# A nanobody against an HPt domain-containing protein

The starting design is a nanobody (VHH) with no reliably predicted position on its target, an HPt domain-containing protein from Sphingomonadales. All structures and outcomes here are computed predictions, plausible but untested by experiment.

Target: MDDRLAHLRARFIARCRAELAIIEADDISDQDLQHIVHRIAGMAGTVGLKELGIAAAHLEEALRRGDRIAATRLAFLEALRTITSDNS

Starting design: EVQLLESGGGEVQPGGSLRLSCAASGFTFDIKTMSWYRQAPGKQREWVSTITRGGITFYAESVKGRFTISRDNAKNTLYLQMSSLRAEDTAVYYCATGKYYSPLGEEEDVDYWGQGTLVTVKP

A model of the two together, with the target as the first chain:
Amino acid sequence: MDDRLAHLRARFIARCRAELAIIEADDISDQDLQHIVHRIAGMAGTVGLKELGIAAAHLEEALRRGDRIAATRLAFLEALRTITSDNS
Amino acid sequence: EVQLLESGGGEVQPGGSLRLSCAASGFTFDIKTMSWYRQAPGKQREWVSTITRGGITFYAESVKGRFTISRDNAKNTLYLQMSSLRAEDTAVYYCATGKYYSPLGEEEDVDYWGQGTLVTVKP
Repeated sequence: MDDRLAHLRARFIARCRAELAIIEADDISDQDLQHIVHRIAGMAGTVGLKELGIAAAHLEEALRRGDRIAATRLAFLEALRTITSDNS
Repeated sequence: EVQLLESGGGEVQPGGSLRLSCAASGFTFDIKTMSWYRQAPGKQREWVSTITRGGITFYAESVKGRFTISRDNAKNTLYLQMSSLRAEDTAVYYCATGKYYSPLGEEEDVDYWGQGTLVTVKP
């Protein structure tokens, strides 16, 4: 594996862990949540976290449509917890 | 319109302490995530610390345990308490914020910078 790609993934995961903490603390606006979700949907596949990217894309669409937000938010948070929990 | 004005820089001996302030205006301060960055001569600007609107804090590994970020929303002011200062902490320190949340100091997320305040730790 390219050392640069591994470094990028590690930085991406570190940011995701910080974002998860803030989302769970309800310490962000709806605008910030949409920004976070958009970034993760666009970048997760690049760093090899395809399932997280899919969950983010579903939540992004739900936020845009105003539909299924609670279900897609839960799936997204579970995907975030999965990728960040193995680093304790 | 958006203005960030740093102050509190100066010369200090190794092991000393210094408190930086950043006066903010032109936006709703208490809903913004705020950050400190620094740039040493000849080096890239690096992230130092971030504080969210709710008071959650993040620190670069190089300053963890020595620096404390805080905010006073009533005064629209961001602070950086620096202690156990070392020569490598010598830098221009910048207050920063952006349109969106940026917890770990990605410079691409910064839309507004202060002009900086110089901190010099004597050798």

Numbering is sequential along each chain, not by an antibody scheme. Residues belong to the binder unless marked as the target's.

## The CDR2 and CDR3 loops

Problem: What follows from tyrosine in place of Thr52 and lysine in place of Gly55 in CDR2, with glutamine in place of Glu106 in CDR3?

Solution: The variant ranks about level with the start, which remains the best design so far. Tyr52 now lies against the target's Ile22, Asp27, Ile28 and Asp32, hydrogen-bonding to the last. Lys55 and Gln106 only graze the target's Asp27 and Arg15, respectively. Plausible contacts alone do not ensure a gain.

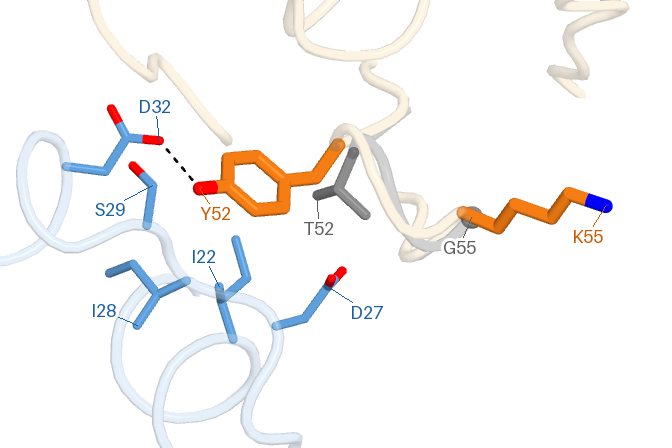
Tyr52 and Lys55 with the target's Ile22, Asp27, Ile28 and Asp32; old side chains are gray, new ones orange and target residues blue. Each close-up shows one of several predicted models, with close polar atoms joined by dashes; a bond that most other predictions lack is treated as absent in the text.

Problem: How does methionine in place of Arg53 fare, with tyrosine in place of Gly55 and arginine in place of Tyr100?

Solution: It ranks lower than the start. Neither design has a dependable placement, so contacts cannot explain the difference.

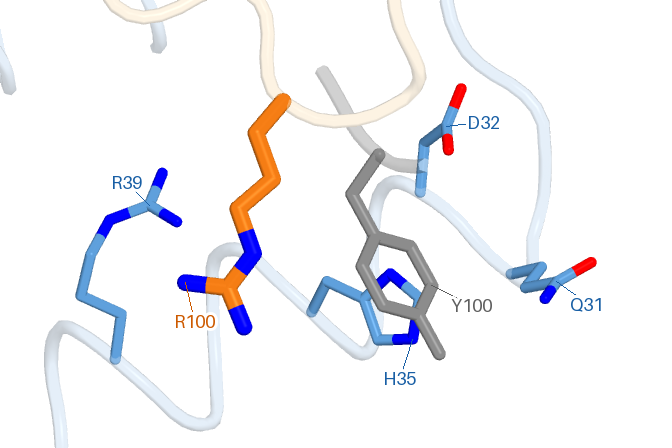
Arginine in place of Tyr100, with the target's Gln31, Asp32, His35 and Arg39.

Problem: What if CDR3 takes leucine in place of Tyr100 and lysine in place of Asp109?

Solution: The pair underperforms the start in silico. It removes an aromatic ring and reverses a charge, and the binder's position stays uncertain.

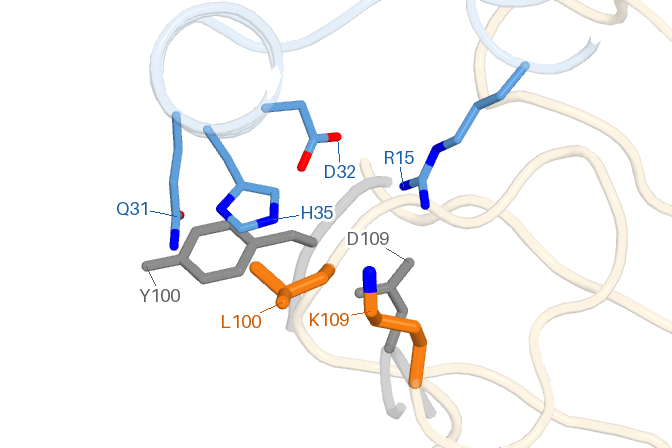
Leu100 and Lys109 with the target's Arg15, Gln31, Asp32 and His35.

Problem: What comes of alanine in place of Gly54, tryptophan in place of Tyr101 and threonine in place of Asp109?

Solution: Predicted binding is weaker than the start's. Again an acid is lost at 109, but its effect cannot be separated from the accompanying edits.

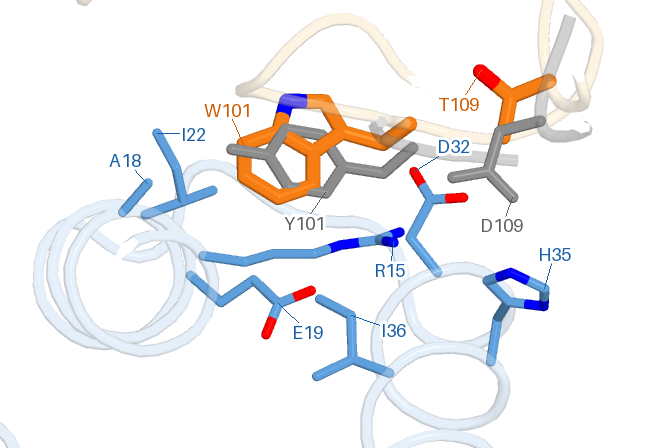
Trp101 and Thr109 with target residues including Arg15, Ile22, Asp32 and His35.

Problem: How does CDR2 respond to asparagine in place of Thr52 and tyrosine in place of Phe58?

Solution: The variant ranks worse than the start. Both side chains become more polar, and no clear interface emerges.

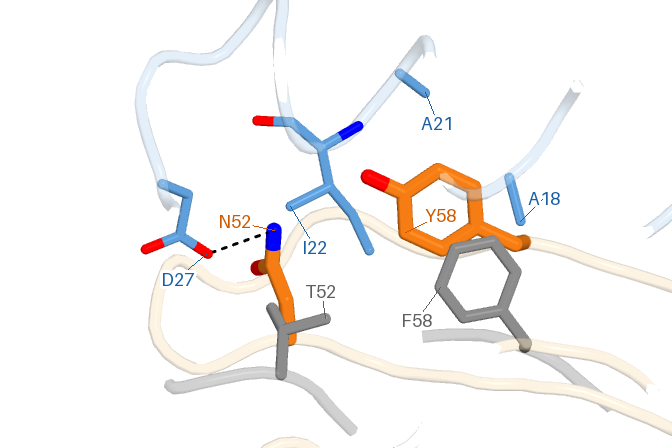
Asn52 and Tyr58 with the target's Ala18, Ala21, Ile22 and Asp27.

Problem: What about arginine in place of Gly54, valine in place of Ile56 and aspartate in place of Glu108?

Solution: Relative to the start, this is computed to be unfavorable. It adds a positive charge and shortens two side chains without settling the binder's placement.

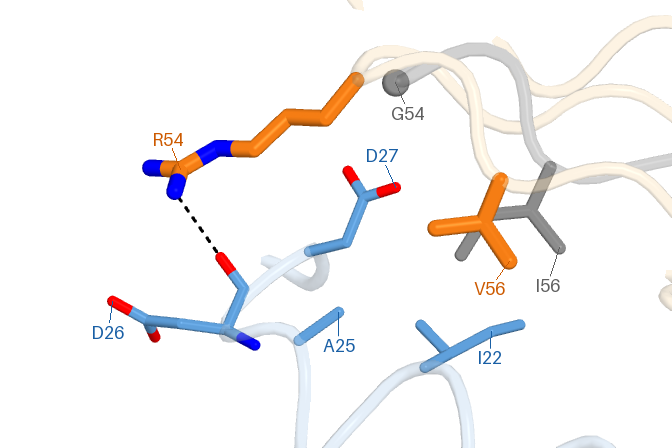
Arg54 and Val56 with the target's Ile22, Ala25, Asp26 and Asp27.

## Positions 54 to 58 and the length of CDR3

Problem: What happens with valine in place of Phe58, valine in place of Pro103 and leucine in place of Glu106?

Solution: The design ranks below the start. Losing an aromatic face or proline's backbone restraint could matter, but there are no trustworthy contacts to judge by.

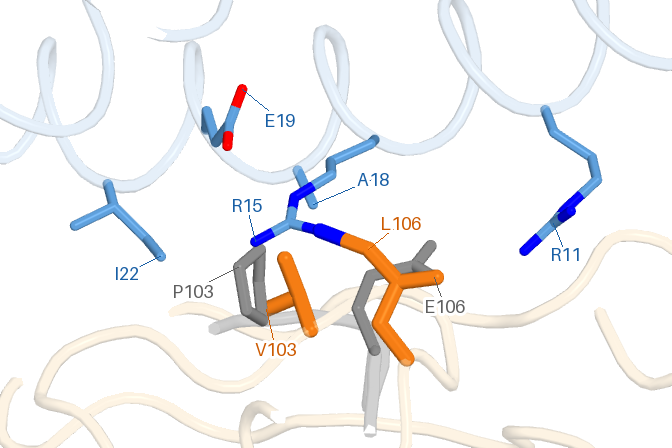
Val103 and Leu106 with target residues including Arg11, Arg15, Glu19 and Ile22.

Problem: How do leucine in place of Gly55, asparagine in place of Ile56 and threonine in place of Tyr100 fare?

Solution: Together they underperform the start in silico. The binding geometry remains unresolved, and so does the cause.

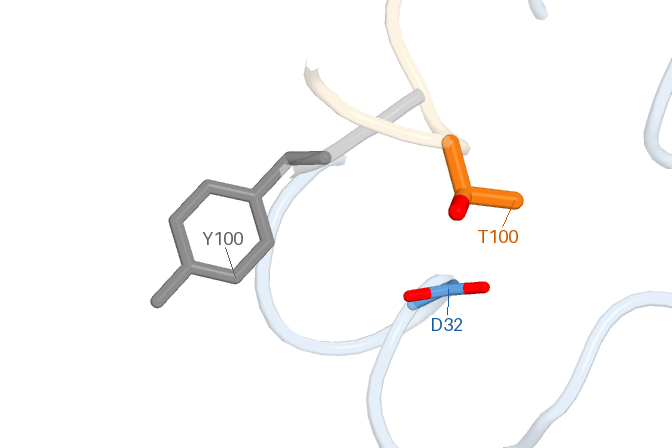
Threonine in place of Tyr100 with the target's Asp32, the old binder superimposed on the new pose.

Problem: What results from asparagine in place of Gly54, arginine in place of Glu106 and glycine in place of Asp109?

Solution: Binding is predicted to be weaker than for the start. CDR3 loses two acids and gains a base, though no reliable complex shows whether charge is responsible.

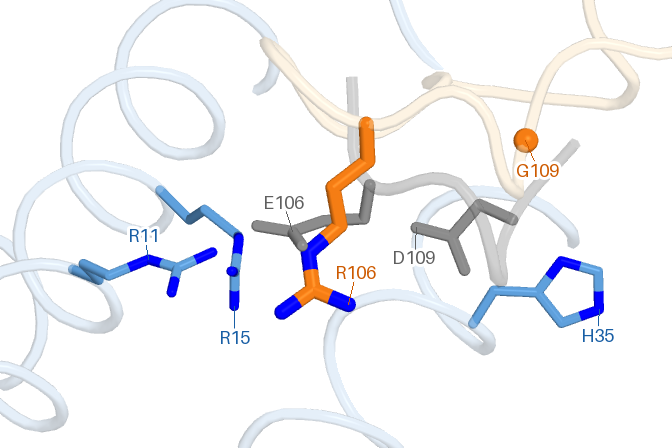
Arg106 and Gly109 with the target's Arg11, Arg15 and His35.

Problem: Where does tryptophan in place of Phe58, with aspartate in place of Leu104, leave the design?

Solution: It ranks lower, again without a convincing placement to explain why. The start is still the best design so far.

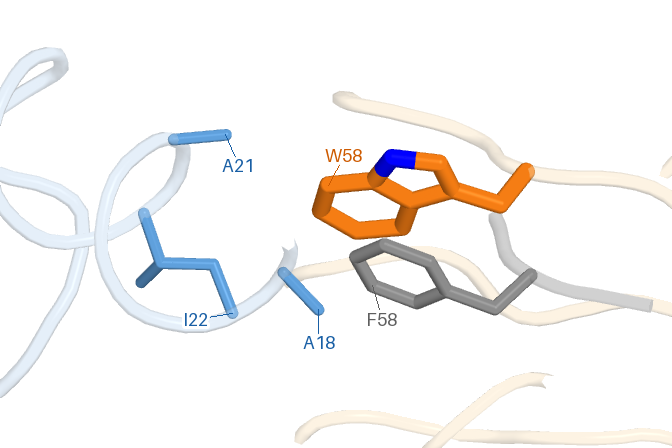
Tryptophan in place of Phe58, with the target's Ala18, Ala21 and Ile22.

Problem: What about arginine in place of Gly54, leucine in place of Ile56 and asparagine in place of Gly105?

Solution: This variant ranks higher than the start, and all three edits carry forward. The binder now has a defined position. Arg54 forms a salt bridge with the target's Asp27, in an acidic loop suited to a positive side chain. Leu56 makes a nonpolar contact with the target's Ala21, and Asn105 hydrogen-bonds to the target's Arg15. Arg54 also appeared in a lower-ranking variant, so its value may depend on its companions.

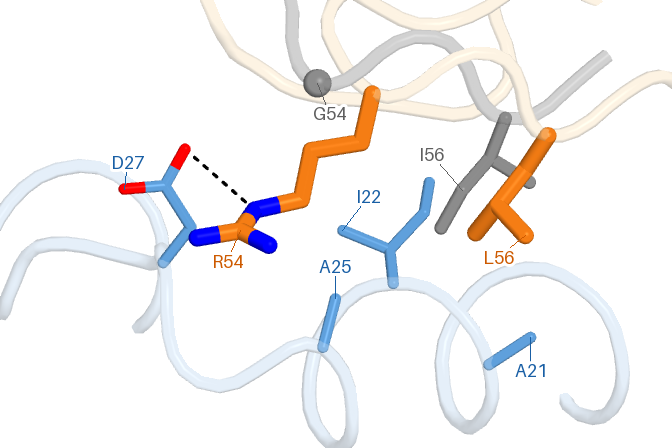
Arg54 and Leu56 with the target's Ala21, Ile22, Ala25 and Asp27.

Problem: What follows from leucine in place of Tyr100 and phenylalanine in place of Tyr101?

Solution: The pair ranks worse than the best design so far. Tyr100 had rested against the target's His35, while Tyr101 met the target's Ile22, Ile28 and Asp32, with a backbone hydrogen bond to the last. The placement now becomes uncertain, suggesting that the ring at 100, the hydroxyl at 101, or both help seat CDR3.

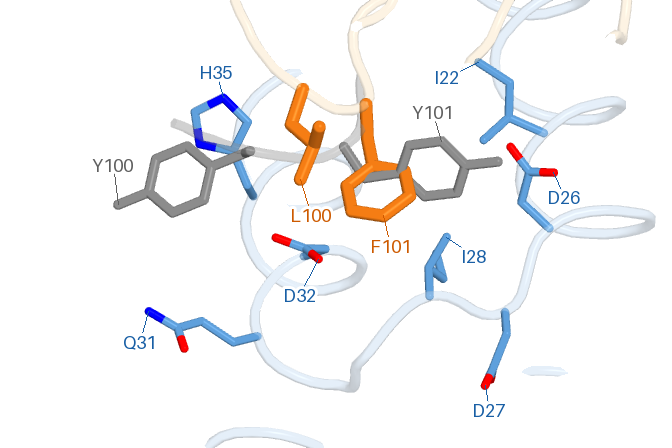
Leu100 and Phe101 with target residues including Ile22, Ile28, Asp32 and His35.

Problem: How does the design take leucine in place of both Arg54 and Pro103?

Solution: Predicted binding is far weaker, and the defined placement is lost. Leucine cannot reproduce Arg54's salt bridge to the target's Asp27. It also lacks the rigidity of Pro103, which sat against the target's Ala18, Glu19 and Ile22. Either loss could account for the drop.

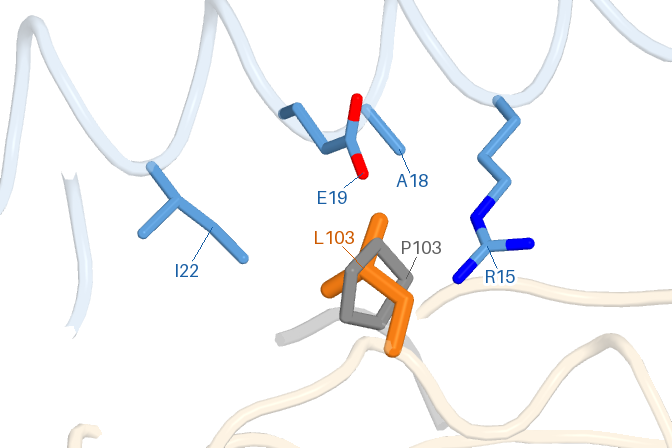
Leucine in place of Pro103, with the target's Arg15, Ala18, Glu19 and Ile22.

Problem: What comes of glutamine in place of Asn105 and aspartate in place of Glu108?

Solution: The variant outperforms the best design so far in silico, and both edits are kept. Local contacts do not explain this: Gln105 trades the hydrogen bond for glancing contact with the target's Ala14, Arg15 and Ala18, and neither acid at 108 steadily touches the target.

Elsewhere, Arg54 gains a salt bridge to the target's Asp26. Tyr100 leaves the target's His35 and hydrogen-bonds to its Asp32, while Tyr101 leaves the target's Ile22 and picks up that histidine. The benefit may come from this rearrangement.

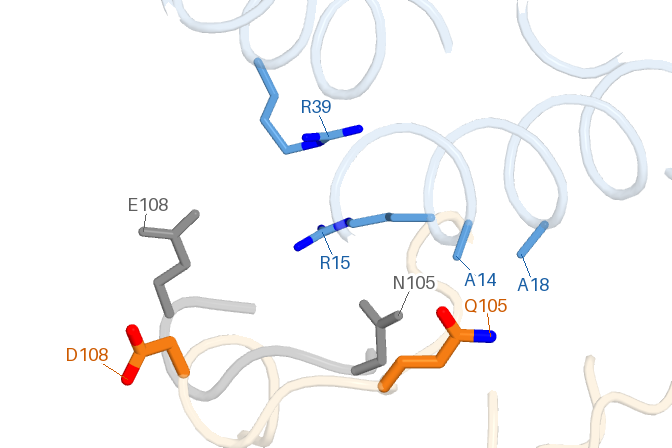
Gln105 and Asp108 with the target's Ala14, Arg15, Ala18 and Arg39.

## The CDR1 and CDR2 loops

Problem: What does arginine in place of Lys32, in the binder's CDR1, do?

Solution: It ranks far higher and is carried forward. Neither side chain keeps steady contact with the target. Tyr100 gains contact with the target's Asp26, while Arg53 loses a hydrogen bond to the backbone of the target's Asp27. These shifts hardly explain so large a gain, though an indirect effect on loop shape is possible.

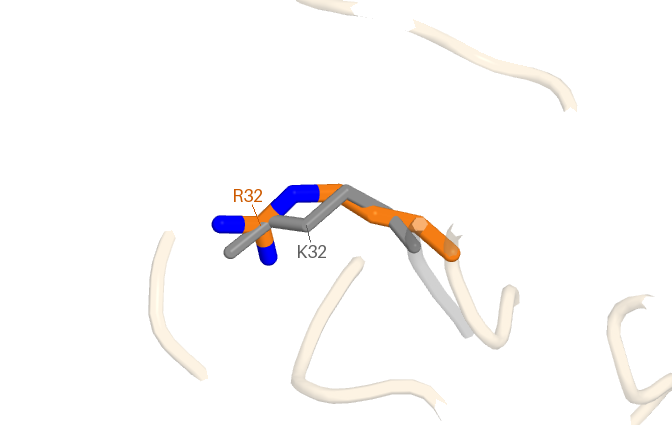
Arginine in place of Lys32, with no target residue near enough to draw.

Problem: What happens with tryptophan in place of Arg53 and methionine in place of Phe58?

Solution: The pair is computed to be strongly unfavorable. Arg53's salt bridge with the target's Asp26 gives way to a faint touch from neutral Trp53. Met58 keeps Phe58's contacts with the target's Ala18 and Ile22 but misses its Ala21.

Arg54's salt bridge and Tyr100's contact with the target's Asp26 also disappear, and Tyr101 exchanges the target's Ile36 for its Ile28. Lost charge pairing is a plausible cause, though neither edit is isolated.

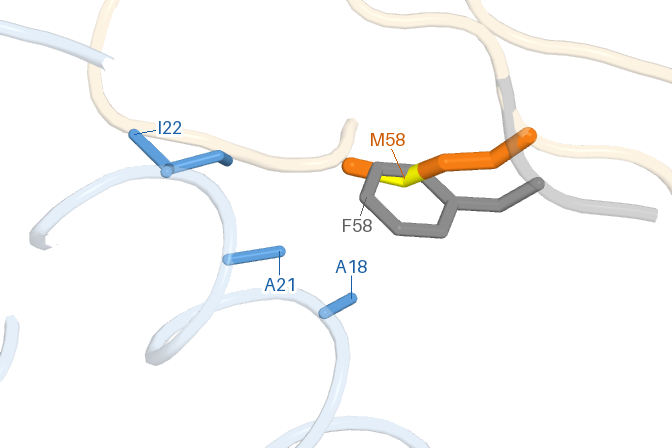
Methionine in place of Phe58, with the target's Ala18, Ala21 and Ile22.

Problem: How does tyrosine in place of Phe58 fare alone?

Solution: It ranks far worse than the best design so far. Phe58 covers the target's Ala18, Ala21 and Ile22, whereas Tyr58 retains only the first. The added hydroxyl probably fits poorly on this nonpolar patch, whose side chains offer no hydrogen-bond partner.

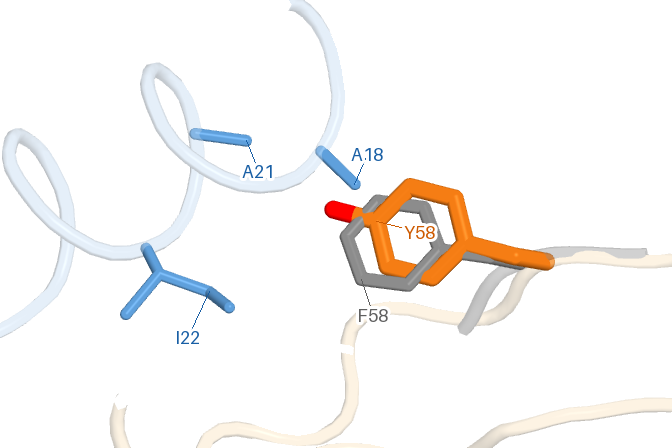
Tyrosine in place of Phe58, with the target's Ala18, Ala21 and Ile22.

## The whole interface

The best design overall carries Arg32, Arg54, Leu56, Gln105 and Asp108. It ranks far higher than the start and has a confidently predicted interface.

Final design: EVQLLESGGGEVQPGGSLRLSCAASGFTFDIRTMSWYRQAPGKQREWVSTITRRGLTFYAESVKGRFTISRDNAKNTLYLQMSSLRAEDTAVYYCATGKYYSPLQEEDDVDYWGQGTLVTVKP

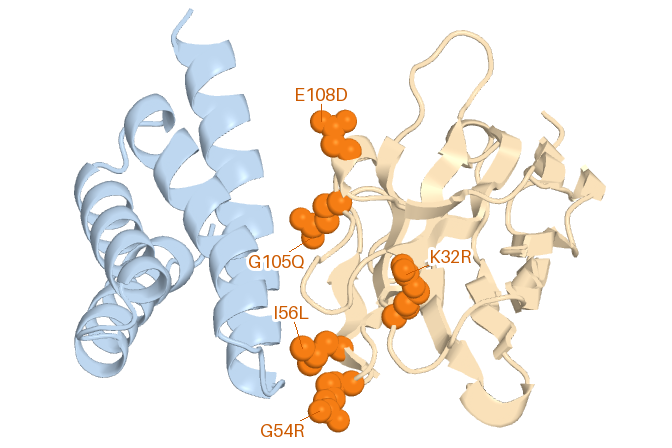
The final complex, with the target pale blue, the binder pale orange and side chains that differ from the start as orange spheres.

On the target's helical patch of Ala18, Ala21 and Ile22, the predictions favor largely nonpolar cover. Phe58 spans all three residues, supported by Leu56, Pro103 and the small Thr52.

Around that patch they favor complementary charges: Arg53 and Arg54 for the target's Asp26, and Asp109 for its Arg15. They also favor two tyrosines in CDR3. Tyr100 lies against the target's Asp26 and Ile28 and hydrogen-bonds to its Asp32, while Tyr101 meets the target's Asp32, His35 and Ile36. Arginine is preferred to lysine at binder position 32, despite making no steady target contact.

The clearest thing to avoid is a hydroxyl on the ring at 58. Variants replacing Arg53, Arg54, Tyr100, Tyr101, Pro103 or Asp109 also rank lower, although always with several edits at once, so the predicted case for keeping each is less direct.